A tryptophan sits on a helix of the target, a winged helix-turn-helix transcriptional regulator from Actinomycetes, amid nonpolar side chains bordered by arginines. The binder designed against this site is a nanobody.

Target sequence: MALPRTYESQNCSIARSLEVVGDRWTLLVIRSAFEGVRRFDDFQDVLGVARNVLTDRLNRLCDEGIMRRVPYQVRPERHEYRLTRKGVELWPAMMTLLMWGDRHYAPEGAPGDRRPSGL

Starting nanobody: QVQLQESGGGLVQAGGSLRLSCAASGSIFGIYAMGWYRQAPGKLRELVAAILDDGGTIYADSVKGRFTISRDNAKNTVYLQMNSLKAEDTAVYYCNAVANVDGNWIPYWGQGTQVTVSS

Modelled complex:
């Protein structure tokens, strides 16, 4: 018997939030948007994710009002993805997740990226 | 474009106090969050404190009870009152703001200010 693919049997706001942002890559798409990535090909380049997966994640984020499409070219029509106010309200959650990850999983003393430019 | 200017860093004895300030300037349509990160030599950067536009605050566990973040929305300025300073607080402190410029919510960073706590 396969487990449910949704959390419909869970009655909590964390479960409801995971229905929106809990799929693989979704939070990294949001992180990239906070870092100024706006165009499909740039998201794909930064994340290395398959085109169909990225399409699904961006469509879902737009359907949920976390991101919005903004045209920047008419012929052919091209648009970029920008965070909405609803989307930017995820900033504190992203920062606390980053802090937790740094505390428990980041290599100690490594000379890697220690600049504040990373989310 | 947004520029963040930190001030108030310096040398202080253990047990002492400092107050950091950071003013945001530029074509800003709104600031969702302002805050402070720090980085000591050979260590990963860490969030110290953040304050949201509704007054909500986030503090790292290591500074709770000793540091207080506040913001002056009329001046687009964030303050960090640092009391009971310890040697472990020695770091470069970076100001951060999640700001809207021309419809884009993007984190902006200051150049940093040195805080040194002597024994």
């Amino acid at each position: 018997m396969a487990l449910p693919r949704t959390y419909e049997s869970q009655n909590c706001s964390i479960a409801r939030s995971l229905e929106v942002v809990g799929d693989r890559w979704t939070l990294l798409v949001i992180r990239s948007a906070f870092e100024g990535v706006r165009r499909f090909d740039d998201f794909q380049d930064v994340l290395g994710v398959a085109r169909n997966v990225l399409t699904d994640r961006l469509n879902r984020l737009c359907d949920e009002g976390i991101m919005r499409r903004v045209p920047y070219q008419v012929r052919p029509e091209r648009h970029e993805y920008r965070l909405t106010r609803k989307g930017v309200e995820l900033w504190p959650a992203m920062m606390t997740l980053l802090m937790w990850g740094d505390r428990h999983y980041a290599p100690e003393g490594a000379p890697g990226d220690r600049r504040p430019s990373g989310l | 474009q947004v520029q963040l200017q930190e001030s108030g860093g310096g040398l202080v004895q253990a047990g002492g106090s400092l107050r950091l300030s950071c003013a945001a300037s530029g074509s800003i349509f709104g600031i969702y969050a302002m805050g402070w990160y720090r980085q000591a030599p050979g260590k990963l950067r860490e969030l110290v404190a953040a304050i949201l536009d509704d007054g909500g605050t986030i503090y790292a566990d290591s500074v709770k009870g000793r540091f207080t973040i506040s913001r002056d929305n009329a001046k687009n300025t964030v303050y960090l009152q640092m009391n009971s300073l310890k040697a472990e607080d020695t770091a470069v402190y970076y100001c951060n703001a999640v700001a809207n410029v021309d419809g884009n919510w993007i984190p902006y960073w200051g150049q940093g200010t040195q805080v040194t706590v002597s024994s």

All structures here are computed, and every outcome comes from assessing a predicted interface, with nothing measured. Residues are numbered sequentially along each chain, without an antibody numbering scheme. Each trial modifies the current lead, initially the starting nanobody, and is compared with it.

What happens with L52V and D53T in CDR2, plus G103I in CDR3? The design ranks lower. Binder L52 originally rests on target P92, D53 forms a salt bridge with target R85, and G103 grazes target R68 and R82. The variant cannot be placed reliably, so losing the charge pair is only one possible cause.

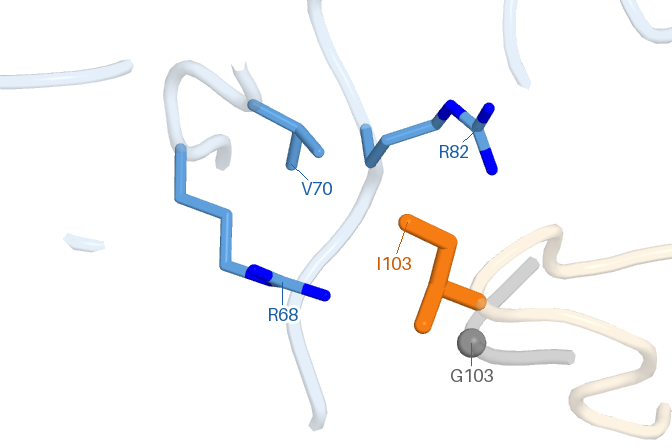
G103I is shown near target R68, V70 and R82, with the old side chain gray, the new one orange and target residues blue. The close-ups each come from a single predicted structure, whose polar contacts are dashed; some don't hold up in repeat predictions, and the text doesn't count them.

How do D102R, I106P and P107S affect the design? They are expected to reduce affinity. In the current lead, the binder's D102 backbone hydrogen-bonds to target R82, while P107 lies against target F34 and W91. No dependable pose emerges, but arginine may be unwelcome near R82, and serine offers the aromatic rings less nonpolar surface.

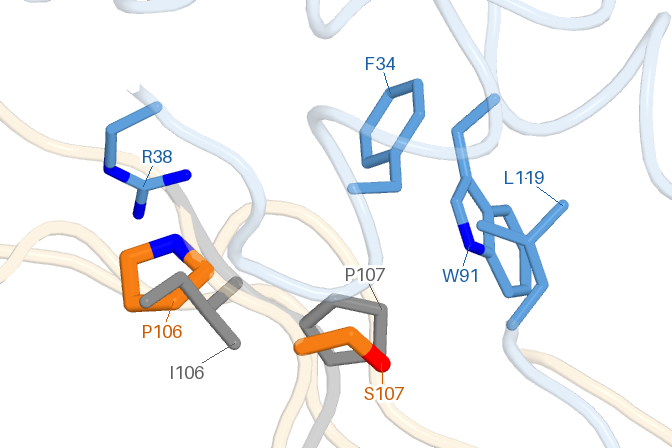
P107S and I106P are shown with target F34, R38, W91 and L119.

What about Y32K in CDR1 together with D102N? The modelled interaction gets weaker. Binder Y32 normally lies across target R85, V88, E89 and P92, a helical surface that a flexible lysine may cover poorly. The variant's placement is uncertain, and this trial cannot separate the two substitutions.

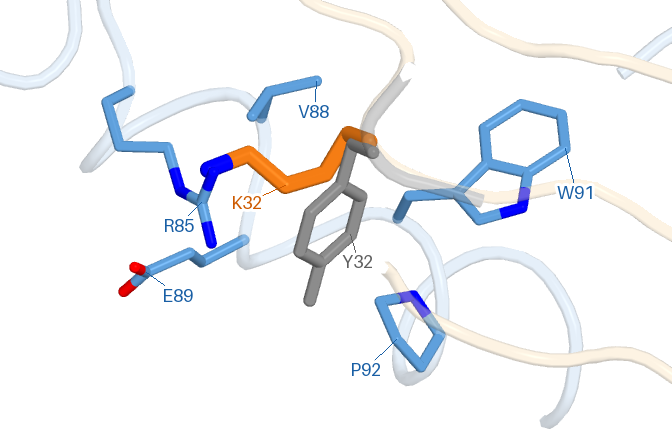
Y32K is overlaid on the earlier pose beside target R85, V88, E89 and P92.

And Y32K alone? It also ranks lower, again without a trustworthy pose. Replacing the ring with lysine is therefore enough to do harm, presumably because any attraction to target E89 fails to repay the lost packing.

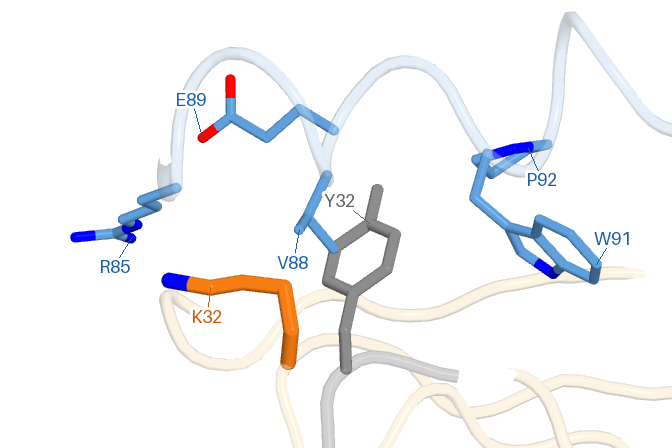
Y32K is shown with target R85, V88, E89 and P92.

What follows from Y32R, I58Y and G103Y? The design ranks far lower. It gives up the ring at binder position 32, enlarges the side chain resting on target P92, and adds bulk near target R68 and R82. Lost packing and crowding are both plausible, but the new arrangement is too uncertain to tell.

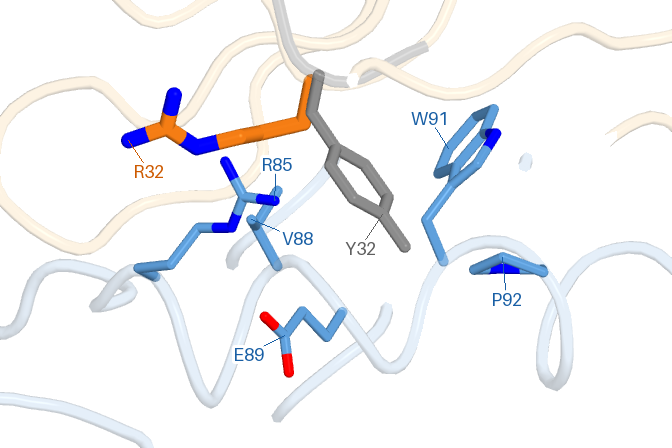
Y32R is overlaid on the earlier pose beside target R85, V88, E89 and P92.

How does the nanobody fare with L52S and G103A? The pair is expected to reduce affinity. Serine removes the leucine that meets target P92, while alanine restricts a flexible point in CDR3. Either could matter, and the model settles on no clear binding geometry.

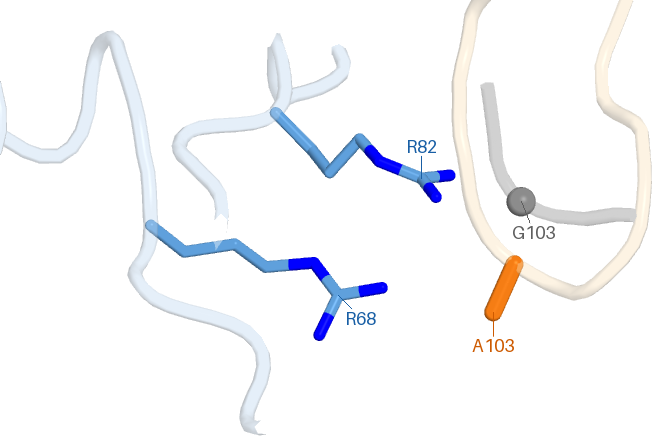
G103A is shown near target R68 and R82.

What do Y32N, N96T and P107L do? The modelled interaction weakens. Binder N96 only brushes target W91, so the likelier causes are the loss of Y32 from the target helix or the reshaping of P107 beside target F34 and W91. The new contacts cannot be assigned with confidence.

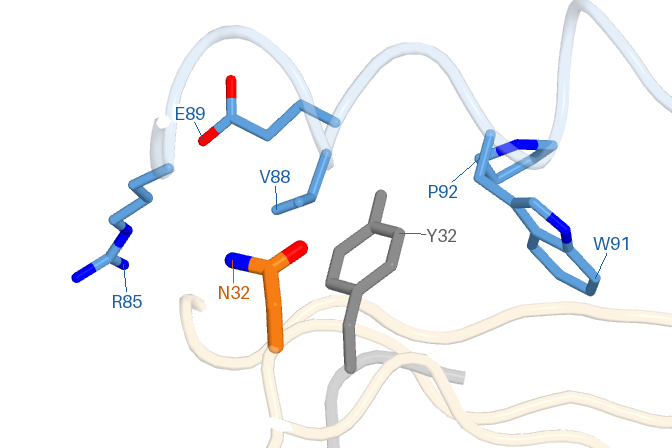
Y32N is shown with target R85, V88, E89 and P92.

Where do Y32F and N104R leave the design? It ranks lower, and the starting nanobody remains the current lead. Phenylalanine keeps the ring, whereas arginine replaces an asparagine hydrogen-bonded to target R82. Repulsion between the arginines is a reasonable guess, with no reliable pose to confirm it.

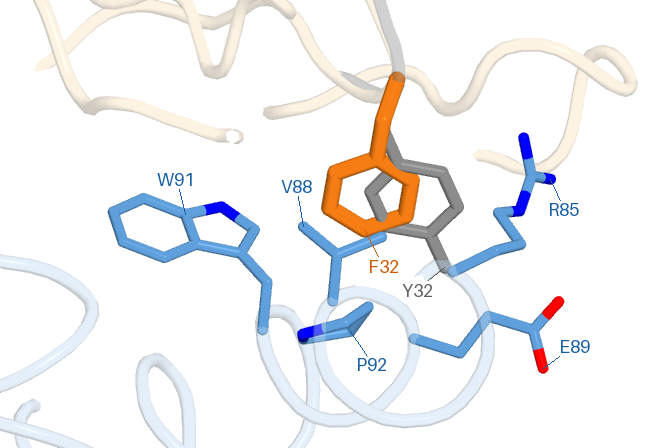
Y32F is overlaid on the earlier pose beside target R85, V88, E89 and P92.

What comes of D53E and I106G? They are expected to enhance affinity, and both are carried forward. The longer acid keeps the salt bridge to target R85, and glycine removes a side chain that hardly reached target F34. Binder L47 now meets target M95, although binder K64 approaches the like-charged target R103. Extra reach or a freer CDR3 may improve the seating.

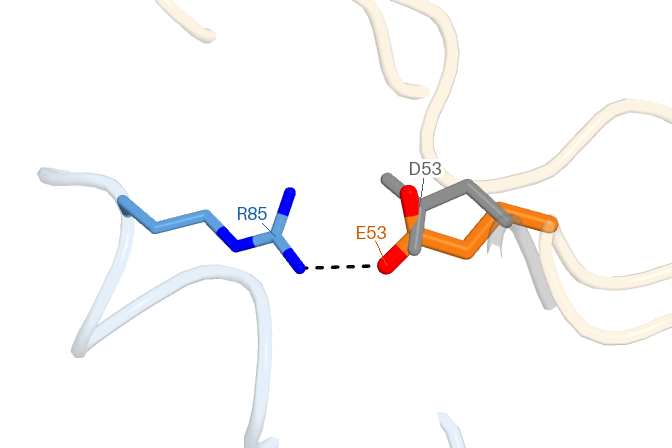
D53E is shown with target R85.

What is the effect of P107E alone? The modelled interaction gets stronger, making this the current lead. Proline lay against target F34 and G36. Glutamate still contacts F34, forms a backbone-to-backbone hydrogen bond with it, and also hydrogen-bonds to target W91. Proline has no backbone NH to donate, so supplying one probably helps. The close approach of binder K64 to target R103 also disappears.

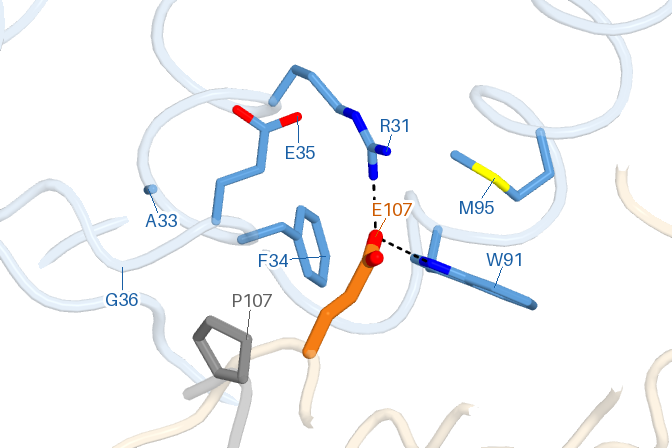
P107E is shown with target F34, G36, W91 and their neighbors.

How do A33L in CDR1 and A50V in CDR2 compare? The variant ranks lower. Both binder positions touch target W91 before and after, but binder L52 loses W91 and I58 loses target M99. Despite contacts gained elsewhere, the larger side chains may hold CDR2 away from the helix.

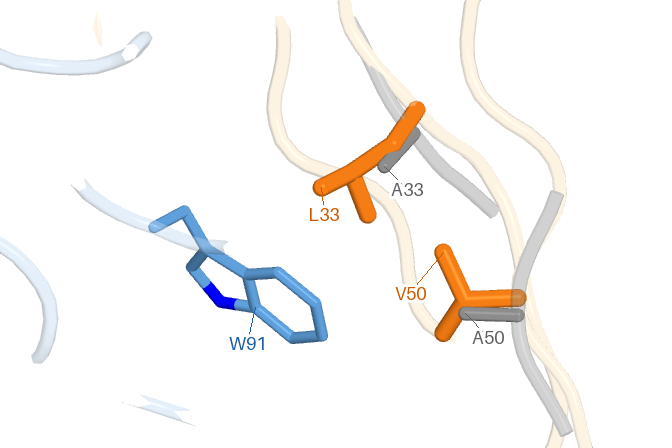
A33L and A50V are shown with target W91.

What happens when Y32F, G103D and E107M are combined? The design ranks higher, and all three enter the current lead. Binder F32 covers the same residues as tyrosine did. D103 adds a salt bridge to target R68 and a backbone hydrogen bond to target R82. M107 keeps the backbone bond to target F34 and trades the hydrogen bond with target W91 for packing against target L119. Binder N104 leaves R82, and it and the W105 backbone hydrogen-bond to target R38. Charge pairing and nonpolar contact may both contribute.

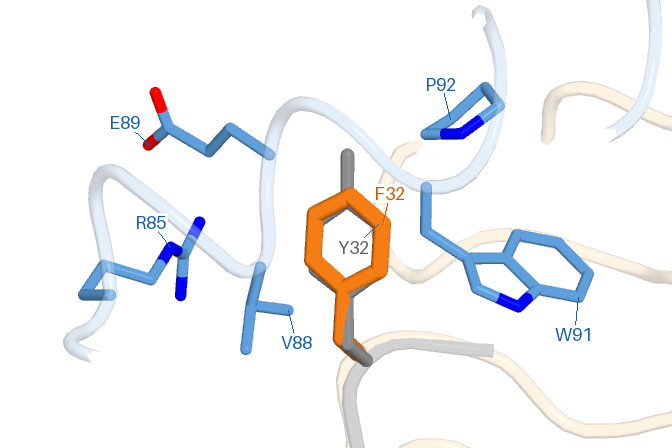
Y32F is shown with target R85, V88, E89 and P92.

What about D103N, N104D and G106L? They are expected to reduce affinity. Binder position 103 loses its salt bridge to target R68 and its backbone bond to target R82, while D104 pairs with target R38 and L106 merely skims the surface. The acid seems more useful at 103, though leucine may share the blame.

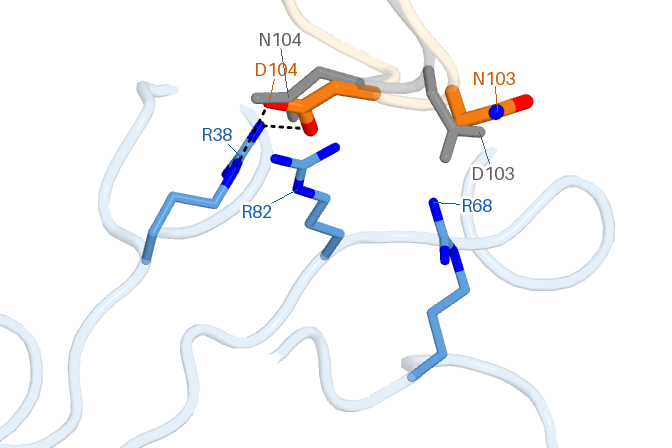
D103N and N104D are shown with target R38, R68 and R82.

How does the interface respond to E53P and V98A? The modelled interaction gets much weaker. Proline gives up the salt bridge to target R85, and alanine no longer reaches target F34 and W91 as valine did. Binder F32 also loses R85. Removing a charged anchor and central packing together probably explains the size of the drop.

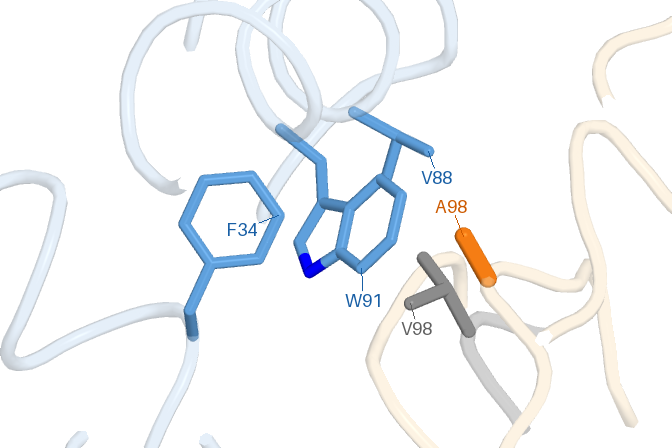
V98A is shown with target F34, V88 and W91.

What results from F32V with M107F? The design ranks lower. Valine keeps target R85 and V88 but loses E89 and P92. Binder F107 retains methionine's contacts and adds target W91, which suggests, without proving, that the cost lies in the smaller side chain at 32.

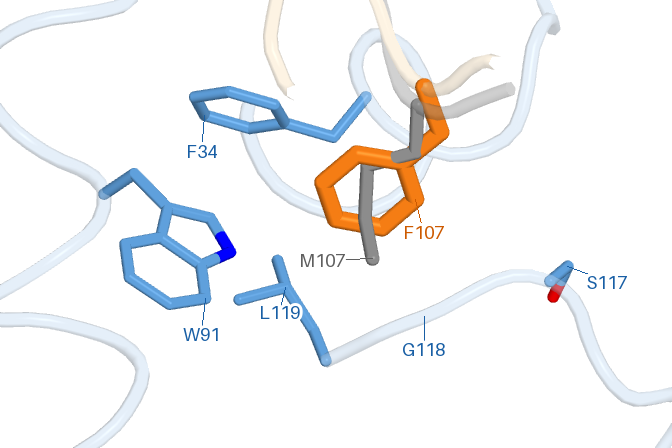
M107F is shown with target F34, W91 and L119.

What do D102S and N104Y bring? They are expected to reduce affinity. Binder D102 had little contact to lose. Y104 lies against target R38 and R82 and hydrogen-bonds to R82, but the bonds from binder N104 and the W105 backbone to R38 disappear. Those may be worth more than the added packing.

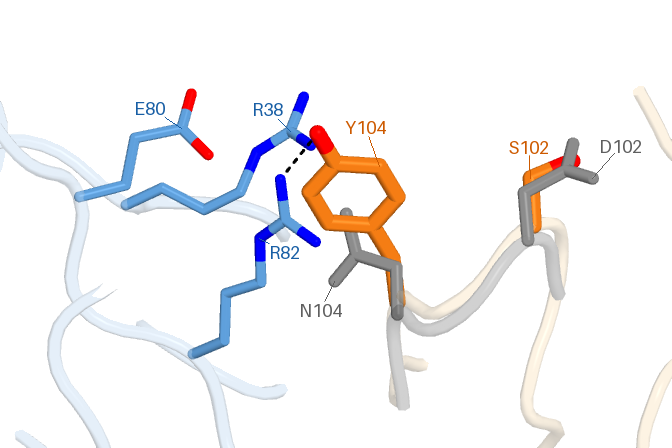
N104Y and D102S are shown with target R38, E80 and R82.

How do F32Y, A33E and I58T play out? The variant ranks far lower. Tyrosine keeps phenylalanine's contacts, but E33 puts a charge against target W91, which binder A50 and L52 no longer touch. T58 exchanges target P92 and M99 for M95. Bringing polar groups into this nonpolar patch is the likely cost.

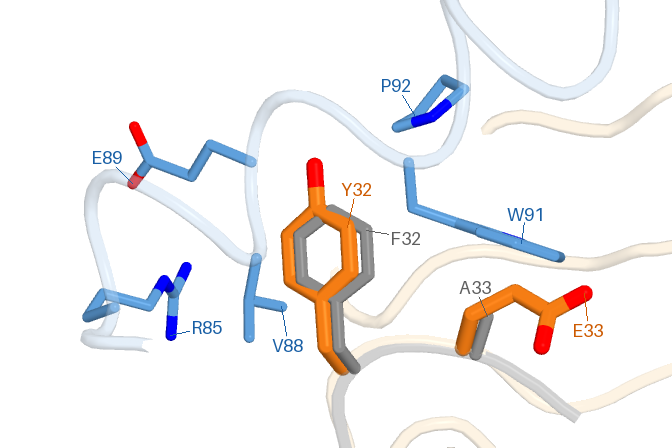
F32Y and A33E are shown with target R85, V88, E89, W91 and P92.

What does Y59M do? The ranking is about the same, and the current lead stays. Either side chain at this CDR2 position only grazes target M99, so it probably contributes little. A new contact between binder L44 and target R114 brings no evident benefit.

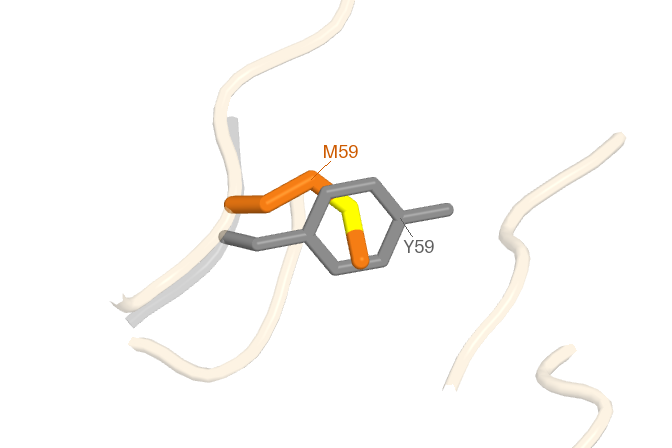
Y59M is shown with no target residue near enough to draw.

What happens with D103G and G106L? The modelled interaction gets weaker. Glycine keeps a backbone bond to target R68 but loses the salt bridge and the bond to target R82, while leucine makes only glancing contacts. Binder N104 regains R82, and W105 loses its bond to target R38. This again suggests that the acid matters, although both trials removing it also include G106L.

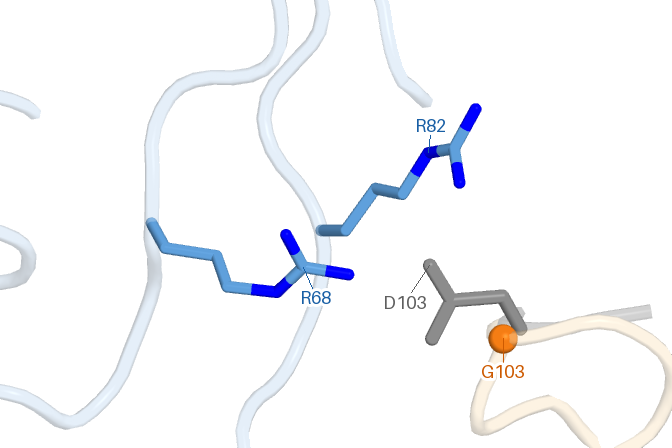
D103G is shown with target R68 and R82.

The best design overall carries Y32F, D53E, G103D, I106G and P107M. It ranks far higher than the start, and its interface is predicted with confidence.

Final nanobody: QVQLQESGGGLVQAGGSLRLSCAASGSIFGIFAMGWYRQAPGKLRELVAAILEDGGTIYADSVKGRFTISRDNAKNTVYLQMNSLKAEDTAVYYCNAVANVDDNWGMYWGQGTQVTVSS

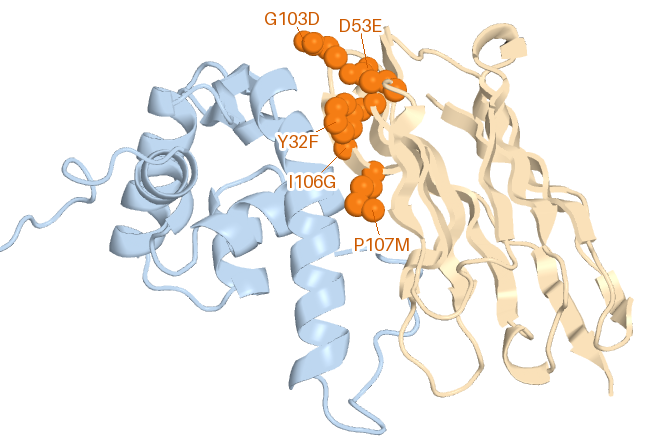
The final complex is shown with the target pale blue, the binder pale orange and side chains that differ from the start as orange spheres.

What, then, does this target want from a binder? The predictions favor a closely fitted nonpolar center. Binder A33, A50, L52 and V98 surround target W91, I58 covers target P92 and M99, and the rings of F32 and W105 lie against target R85 and V88. Binder position 107 does best with a backbone able to hydrogen-bond to target F34, with methionine also reaching target L119.

Around that center, the predictions favor acids at binder positions 53, 61 and 103, facing target R85, R103 and R68 respectively, along with asparagine at 104 for target R38 and glycine at 106. They disfavor nonaromatic residues at 32, added bulk or charge beside target W91, new arginines near target R82, and removal of the acids at 53 and 103. Most of these preferences are inferred from combined substitutions, with Y32K and P107E giving the most direct evidence.